# Nanobody variants against UPF0122 protein Clos_1462

The target is UPF0122 protein Clos_1462, from Eubacteriales.

Target sequence: MLQKTIEISVLYDYYNQLLTEKQSDIIDLYYNQDLSLGEIAEEFNISRQAVYDMLKRTEKLLYQYEEKLGFIELLKTKNQKISRILDRVIELENKLNLDSHEELQQKISEIKGELDHFLNT

Starting nanobody, numbered sequentially along the chain: QVQLVESGGGLVQPGGSLRLSCAASGFRIRLYLMIWVRQAPGKGPEWIAYIILGVIRLRDDSTKGRFTISRDNAKNTLYLQMTSLKPEDTALYYCARLDLKVPNGIYRGPGTQVTVSS

The two are predicted to dock like this:
């Protein structure tokens, strides 16, 4: 229950633009706003079964988008590579006596800052 | 091995503030989906906020606007800043790492108790 709820919320964040407005609204209301099937059914004036069926179809669609497109996995892989580069830059900074190389200190600090910013955004 | 250890809970008066910490070891938190979850007595677990690849989402409920998730990648530590605390916020708070599409892919800590009472 909890794991699936979080997974759907994350998939929705990355793939909602590939959903219809109705699919997006129902997923968001149920998984992110914690409305019941009955409350959603009343809001859209449809049956609880119709809400349930749409939720299940949309959940499957969201998992299929990541399965086929792998956008989240790609971003994770790229962040892992950037993280390794940042570790090497920090290691290089520690090996240099940077007090005697002021211009190099500045350039390394700028590179470190840009890599750290990328990993935090 | 993956470990998560929460701290910072305790007894606080309504309207008060607490900052919870989650120290992670065995992995780099900046590379994973990290979550704060709470579980009140007699209720199921309720996610509060998560952070993944620089994207933050707060659950759109009574905690939004009062709770803030953040992390310190250098200290490998996740934070939950809680303000304007209410008795309804009384719960066990724990952090978790979730591996997407992995069966039983949740790794959680033991949690830290937050009790809000006058």

Every binding label here rests on a computed assessment of a predicted structure, with nothing measured.

## CDR2 beside target Asp13

The first variant swaps binder arginine 57 to asparagine, and in the model it appears to impair binding. Arg57 lies against target Asp13 and Asn32 and forms a salt bridge with Asp13. The shorter, neutral asparagine offers only a hydrogen bond to Asp13, so the lost charge and reach probably matter. The starting design remains the current lead.

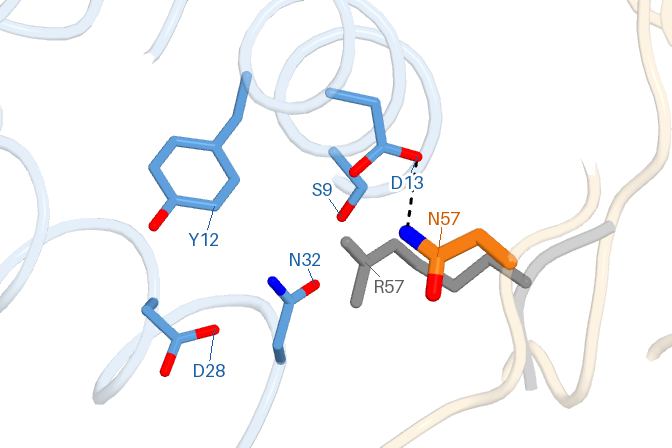
Arginine 57 to asparagine, with the old side chain gray, the new one orange, and target residues including Asp13 and Asn32 blue. The close-ups each come from a single predicted structure, whose polar contacts are dashed; the text counts only contacts that most of the models share.

## CDR3 at the target's N-terminal helix

Swapping binder leucine 100 to asparagine sharply decreases predicted affinity. Leu100 rests against target Glu7 and Ile72, a site that may suit a nonpolar side chain better than an amide. The variant cannot be placed reliably on the target, so its contacts are unknown.

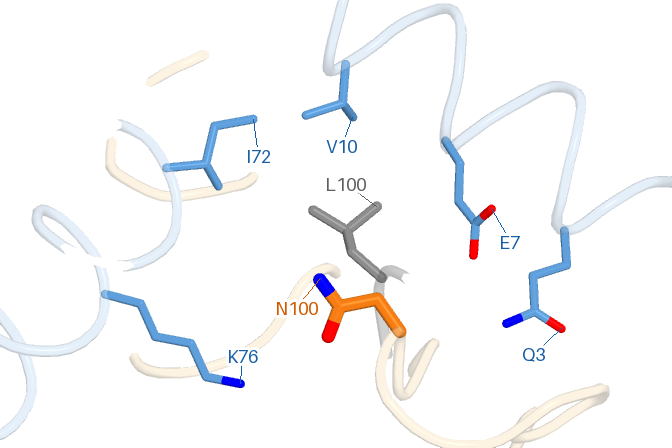
Leucine 100 to asparagine, with target Glu7, Val10 and Ile72.

The affinity of the glycine 105 to phenylalanine variant is estimated to be far below that of the current lead. Binder Gly105 only grazes target Gln3, and the variant yields no trustworthy arrangement of the complex. A ring may crowd this spot, or the loop may need glycine's flexibility.

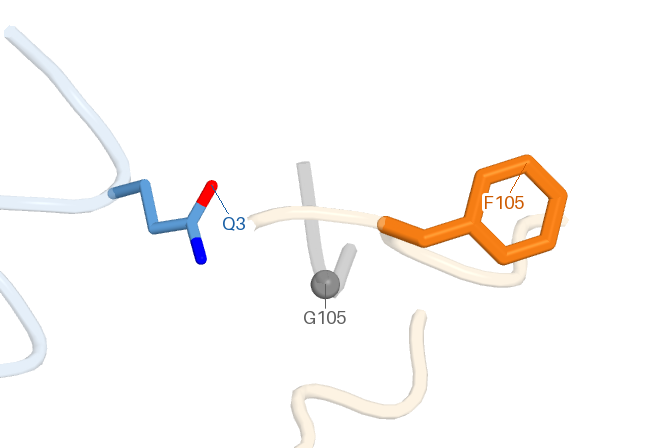
Glycine 105 to phenylalanine, beside target Gln3.

## CDR1 and CDR2 side chains

With arginine 28 to tyrosine, the modeled binder behaves much like the current lead. Its salt bridge to target Asp87 gives way to a glancing contact, which suggests that this charge pair contributes little. The swap is not kept.

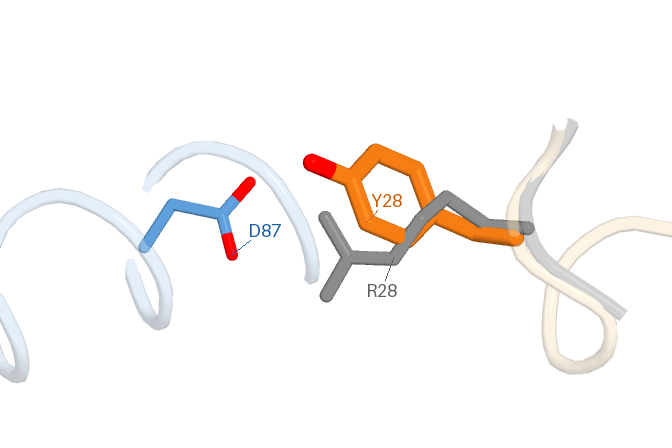
Arginine 28 to tyrosine, beside target Asp87.

The prediction for isoleucine 35 to leucine, isoleucine 52 to aspartate and glycine 54 to glutamate together: they seem to hurt binding. Binder Leu35 still meets target Ile6, and Glu54 makes little contact. Binder position 52 trades packing against target Val10 for a hydrogen bond to Tyr14. Placing charge near that nonpolar surface may be costly, but no swap is tested alone.

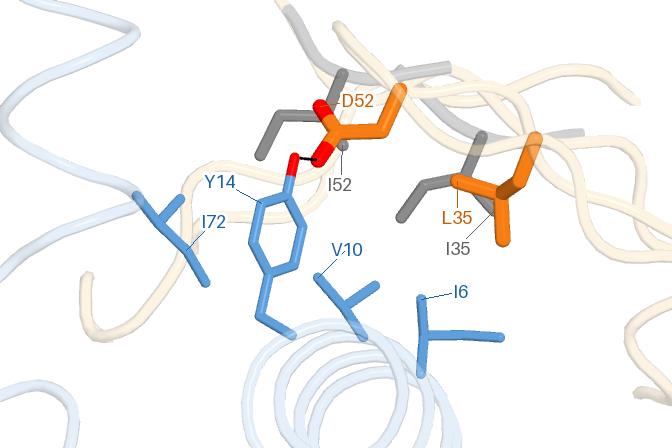
Isoleucine 52 to aspartate and isoleucine 35 to leucine, with target Ile6, Val10 and Tyr14.

## CDR3 around target Glu7 and Leu11

Modeled next is binder leucine 100 to phenylalanine, which appears to leave binding unaffected. The ring keeps target Glu7 and Ile72 and also reaches Val10 and Leu11, without evident benefit. Given the asparagine result, nonpolar character seems to matter more here than size. Leu100 stays.

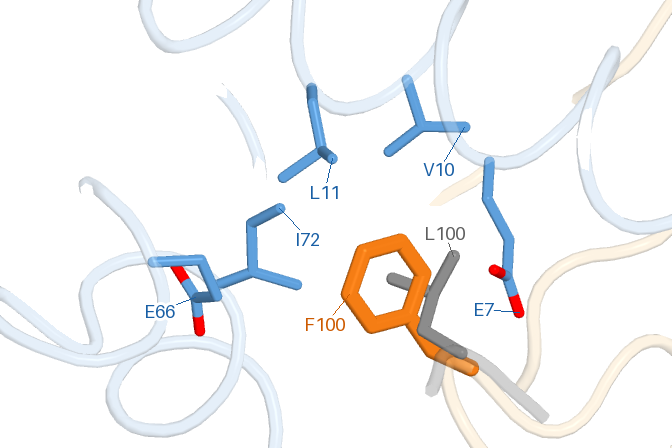
Leucine 100 to phenylalanine, with target Glu7, Val10, Leu11 and Ile72.

Introducing lysine 101 to phenylalanine into the binder increases its predicted affinity. Both residues hydrogen-bond to target Glu7 through their backbone. Lysine otherwise leans only on target Glu66, whereas the ring settles among Glu7, Leu11, Tyr63 and Glu66. Despite the glutamates, this patch seems to reward covering its nonpolar surface more than supplying a positive charge. This variant becomes the current lead.

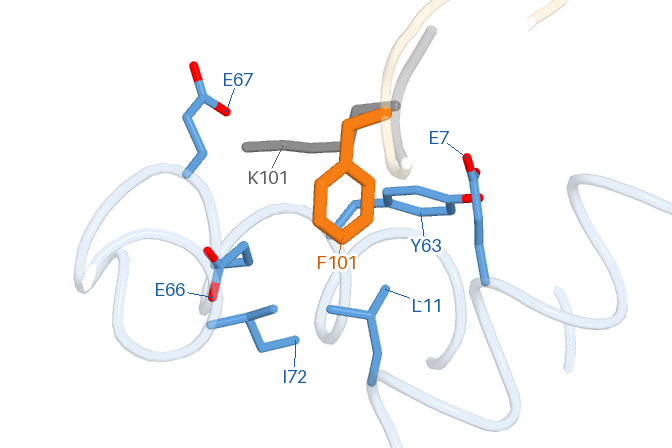
Lysine 101 to phenylalanine, with target Glu7, Leu11, Tyr63 and Glu66.

## Along the target helix from Gln3 to Tyr14

Affinity with valine 55 to arginine is estimated to be higher than that of the current lead. Binder Val55 scarcely reaches target Tyr14, while arginine lies against it and forms a salt bridge with target Asp13. Length and positive charge plausibly both help, even though binder Tyr50 loses its hydrogen bond to that aspartate. Arg55 is carried forward.

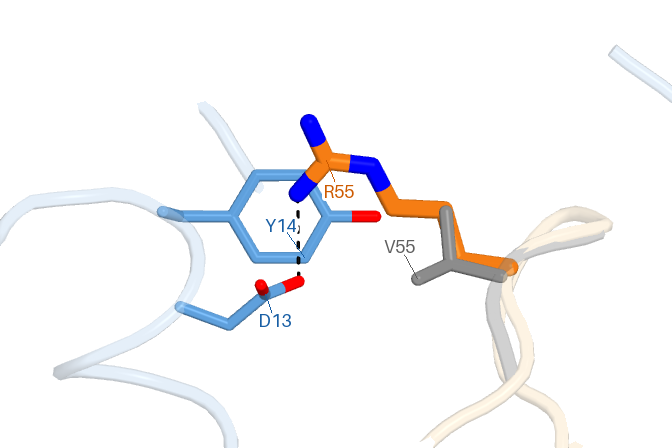
Valine 55 to arginine, with target Asp13 and Tyr14.

The variant combining arginine 55 to valine, leucine 98 to isoleucine and phenylalanine 101 to glutamate behaves in the model as a severely compromised binder. Ile98 preserves contact with target Gln3 and Ile6, but Val55 cannot form the salt bridge to target Asp13. Binder Glu101 retains packing only with target Tyr63 and brings negative charge near Glu7 and Glu66. Removing two helpful residues probably explains much of the drop.

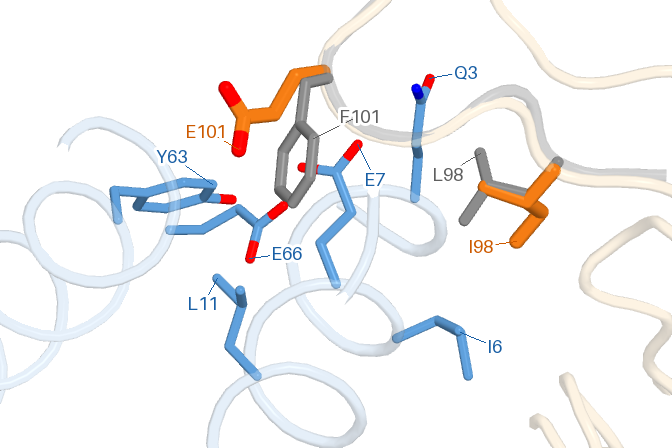
Phenylalanine 101 to glutamate and leucine 98 to isoleucine, with target Ile6, Glu7, Tyr63 and Glu66.

The computed verdict on isoleucine 52 to leucine, leucine 53 to tyrosine and leucine 98 to valine: together they seem to help binding. Binder position 52 still just brushes target Val10 and Tyr14, and Val98 keeps target Ile6 while releasing Gln3. Binder Tyr53 meets the same residues as leucine on another target helix: Leu75, Lys76 and Asn79. Its broader ring may fit them better, but the contacts do not single out a cause. All three swaps join the current lead.

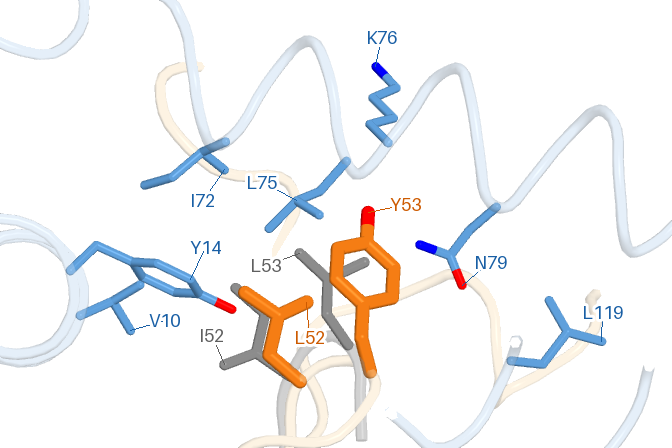
Leucine 53 to tyrosine and isoleucine 52 to leucine, with target Val10, Tyr14, Leu75, Lys76 and Asn79.

Here the model carries binder leucine 33 to glutamate, which appears to impair binding greatly. Leu33, in CDR1, sits against target Val10, whereas glutamate hardly engages Val10 or Ile6. Binder Trp47 also loses its packing with target Leu2 and Thr5. A carboxylate likely fares badly where nonpolar neighbors cannot replace the water it sheds.

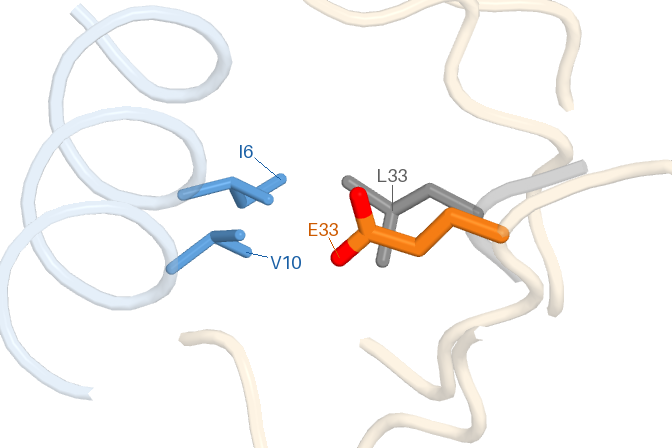
Leucine 33 to glutamate, with target Ile6 and Val10.

## Around target Ser83, Asp87 and the C-terminus

Introducing arginine 30 to tyrosine, arginine 55 to lysine and isoleucine 106 to leucine leaves predicted affinity essentially unchanged. Binder Tyr30 keeps arginine's hydrogen bond to target Ser83 and replaces the Asp87 salt bridge with packing against Ser83 and Leu119. Binder Lys55 stays against target Asp13 and Tyr14 but lacks the hydrogen bond that Arg55 now makes to the Asp13 backbone. Binder Leu106 holds target Leu2 and loses Gln3. Gains and losses may cancel, and none of the swaps is kept.

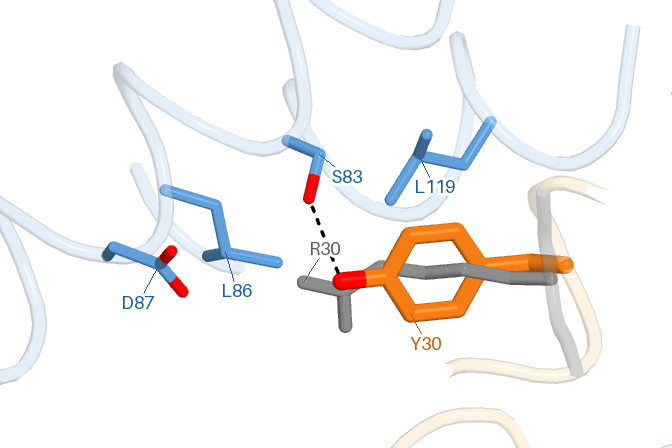
Arginine 30 to tyrosine, with target Ser83, Asp87 and Leu119.

The glycine 54 to threonine variant has an estimated affinity close to that of the current lead. Threonine rests against target Asn120 and Thr121, which glycine only skims, while binder Tyr53 loses target Lys76. Contact with a possibly mobile chain end may be worth little.

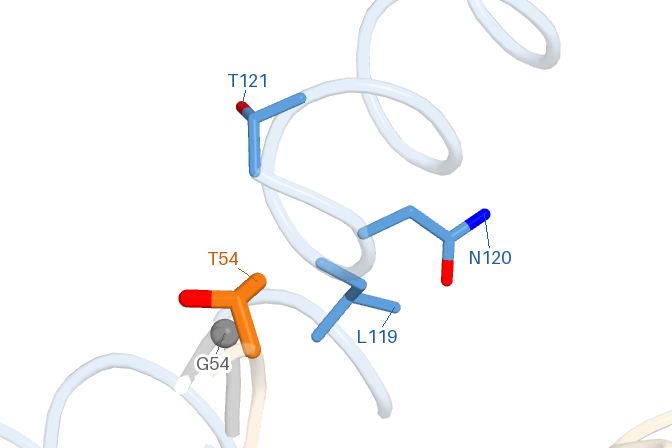
Glycine 54 to threonine, with target Leu119, Asn120 and Thr121.

Glycine 54 to serine gives a modeled binder equivalent to the current lead. Serine finds no lasting partner on the target, again suggesting that contact with the C-terminus is optional here. Gly54 stays.

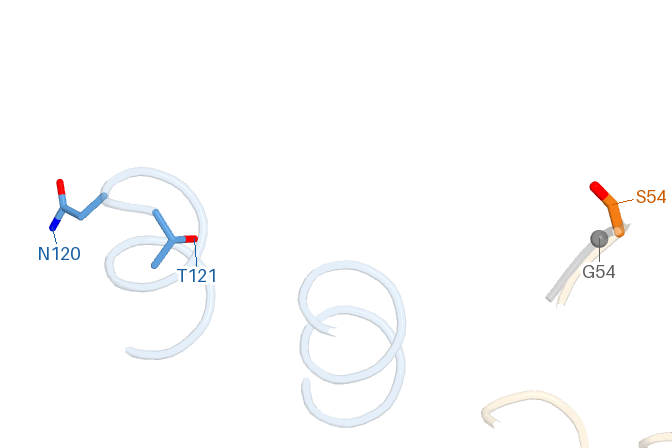
Glycine 54 to serine, with target Asn120 and Thr121.

## The target's Leu75 to Asp87 helix and Tyr31 to Asp34 stretch

The prediction for tyrosine 50 to methionine, tyrosine 53 to tryptophan and arginine 59 to histidine: the set seems to hurt binding. Binder Trp53 retains target Leu75, Lys76 and Asn79. Met50 keeps target Ile6 but gives up Val10 and the hydrogen bond to Asp13, and binder His59 lacks the salt bridge to target Asp34. These losses could explain the decline, though their shares are unknown.

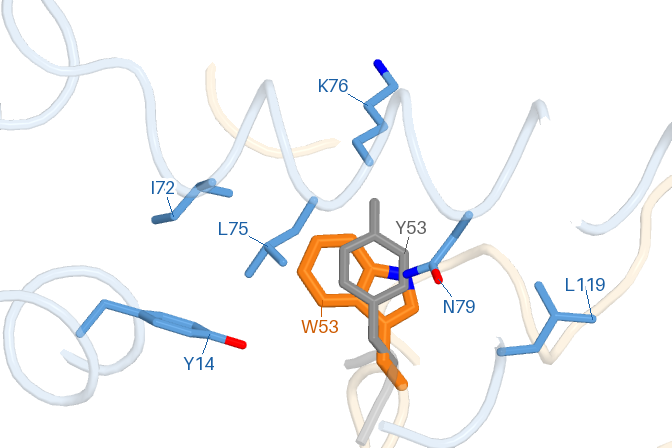
Tyrosine 53 to tryptophan, with target Leu75, Lys76 and Asn79.

Modeled together, tyrosine 53 to phenylalanine, arginine 55 to valine and phenylalanine 101 to tyrosine appear to weaken binding. Both aromatic swaps preserve their target contacts. Binder Val55 touches target Tyr14 but lets go of Asp13. That fits arginine's earlier advantage over valine, although effects from the rings cannot be excluded.

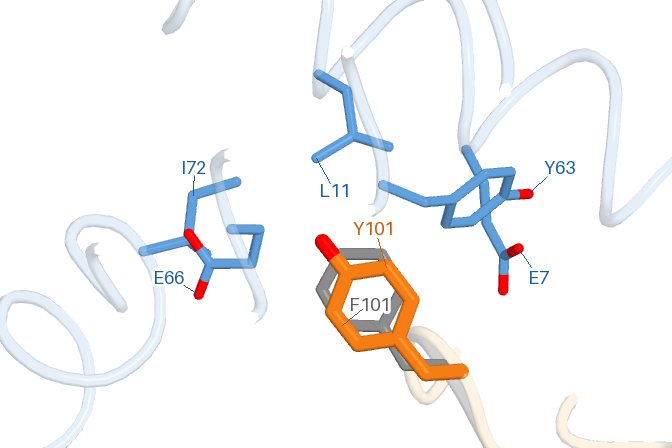
Phenylalanine 101 to tyrosine, with target Glu7, Leu11, Tyr63 and Glu66.

Putting arginine 30 to phenylalanine, arginine 59 to valine and isoleucine 106 to tyrosine into the binder decreases its computed affinity. Phe30 lies against target Ser83 and Leu119 without arginine's polar bonds. Val59 keeps target Asn32 but loses the Asp34 salt bridge and a hydrogen bond to the Tyr31 backbone. Binder Tyr106 retains only target Leu2. Both variants lacking Arg59 fare worse, which suggests a role without isolating it.

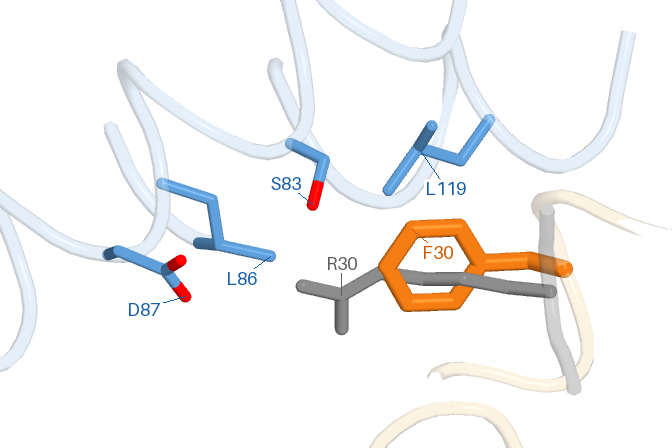
Arginine 30 to phenylalanine, with target Ser83, Asp87 and Leu119.

With arginine 30 to tyrosine, leucine 31 to arginine and tyrosine 53 to histidine, affinity is estimated to be lower than that of the current lead. Binder Arg31 takes over Arg30's bonds to target Ser83 and Asp87, at the expense of leucine's packing against Asn79 and Ser83. Binder Tyr30 meets target Ser83 and Leu119, and His53 keeps tyrosine's neighbors while adding a hydrogen bond to target Asn79. The polar bonds may not repay the lost nonpolar surface.

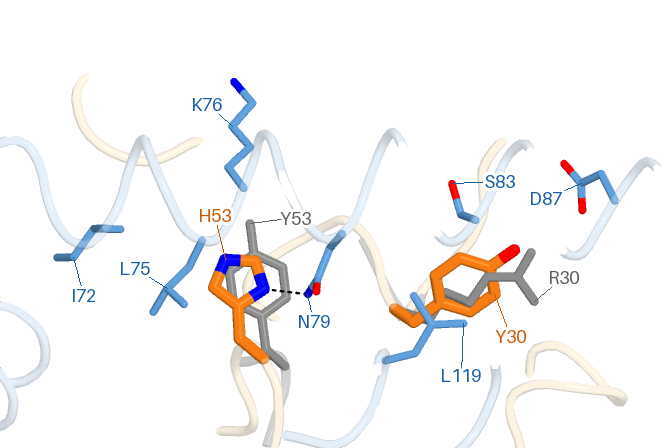
Tyrosine 53 to histidine and arginine 30 to tyrosine, with target Leu75, Asn79, Ser83 and Leu119.

## CDR3 beside target Leu2 and Gln3

The isoleucine 106 to threonine variant is predicted to bind about as well as the current lead. Packing against target Leu2 and Gln3 is exchanged for a hydrogen bond to Gln3, while binder Asn104 loses its backbone bond to that residue. The trade seems even, and Ile106 stays.

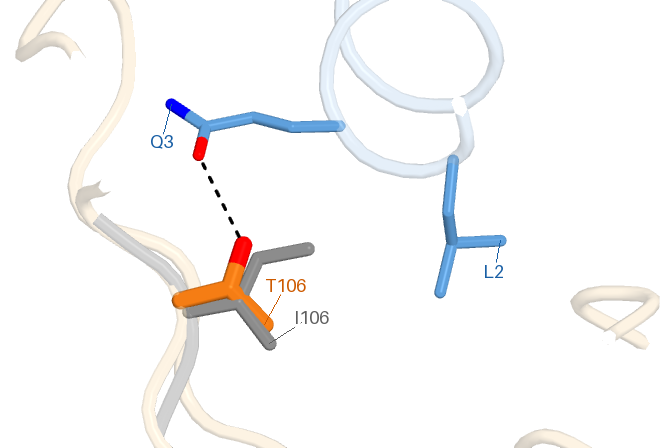
Isoleucine 106 to threonine, with target Leu2 and Gln3.

## The whole interface

The best design overall carries isoleucine 52 to leucine, leucine 53 to tyrosine, valine 55 to arginine, leucine 98 to valine and lysine 101 to phenylalanine. It is predicted to bind far better than the start, with a confidently modeled interface.

Final sequence: QVQLVESGGGLVQPGGSLRLSCAASGFRIRLYLMIWVRQAPGKGPEWIAYILYGRIRLRDDSTKGRFTISRDNAKNTLYLQMTSLKPEDTALYYCARVDLFVPNGIYRGPGTQVTVSS

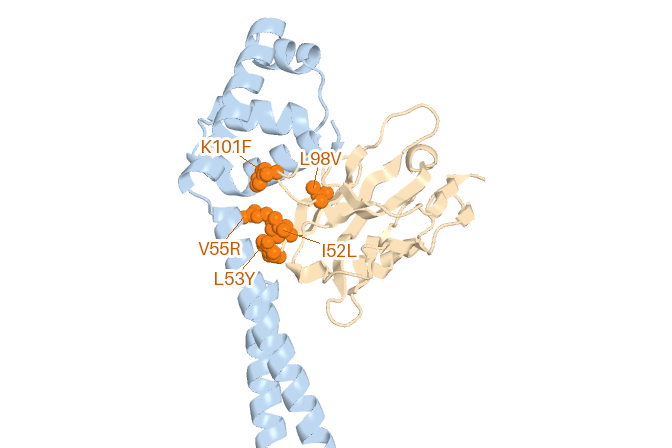
The final complex, with the target pale blue, the binder pale orange and side chains that differ from the start as orange spheres.

The predictions favor a binder that covers the target's N-terminal helix with nonpolar side chains. Binder Leu33, Ile35, Tyr50 and Val98, with framework Val37, Pro45 and Trp47, cover target Leu2, Ile6 and Val10, while the CDR3 backbone hydrogen-bonds to target Gln3 and Glu7. Binder position 100 accepts leucine or phenylalanine, and position 101 favors phenylalanine against target Leu11 and Tyr63.

Beside this core, the models favor binder arginines at 55 and 57 facing target Asp13. Less certainly, because the evidence comes from combined swaps, they favor Arg59 toward target Asp34, and Leu31 and Tyr53 against the helix bearing target Asn79. Binder positions 28, 54 and 106 tolerate the single swaps tried.

The predictions argue against an acid at binder position 33, a small polar residue at 100, a bulky replacement for Gly105, and probably acids at 52 or 101.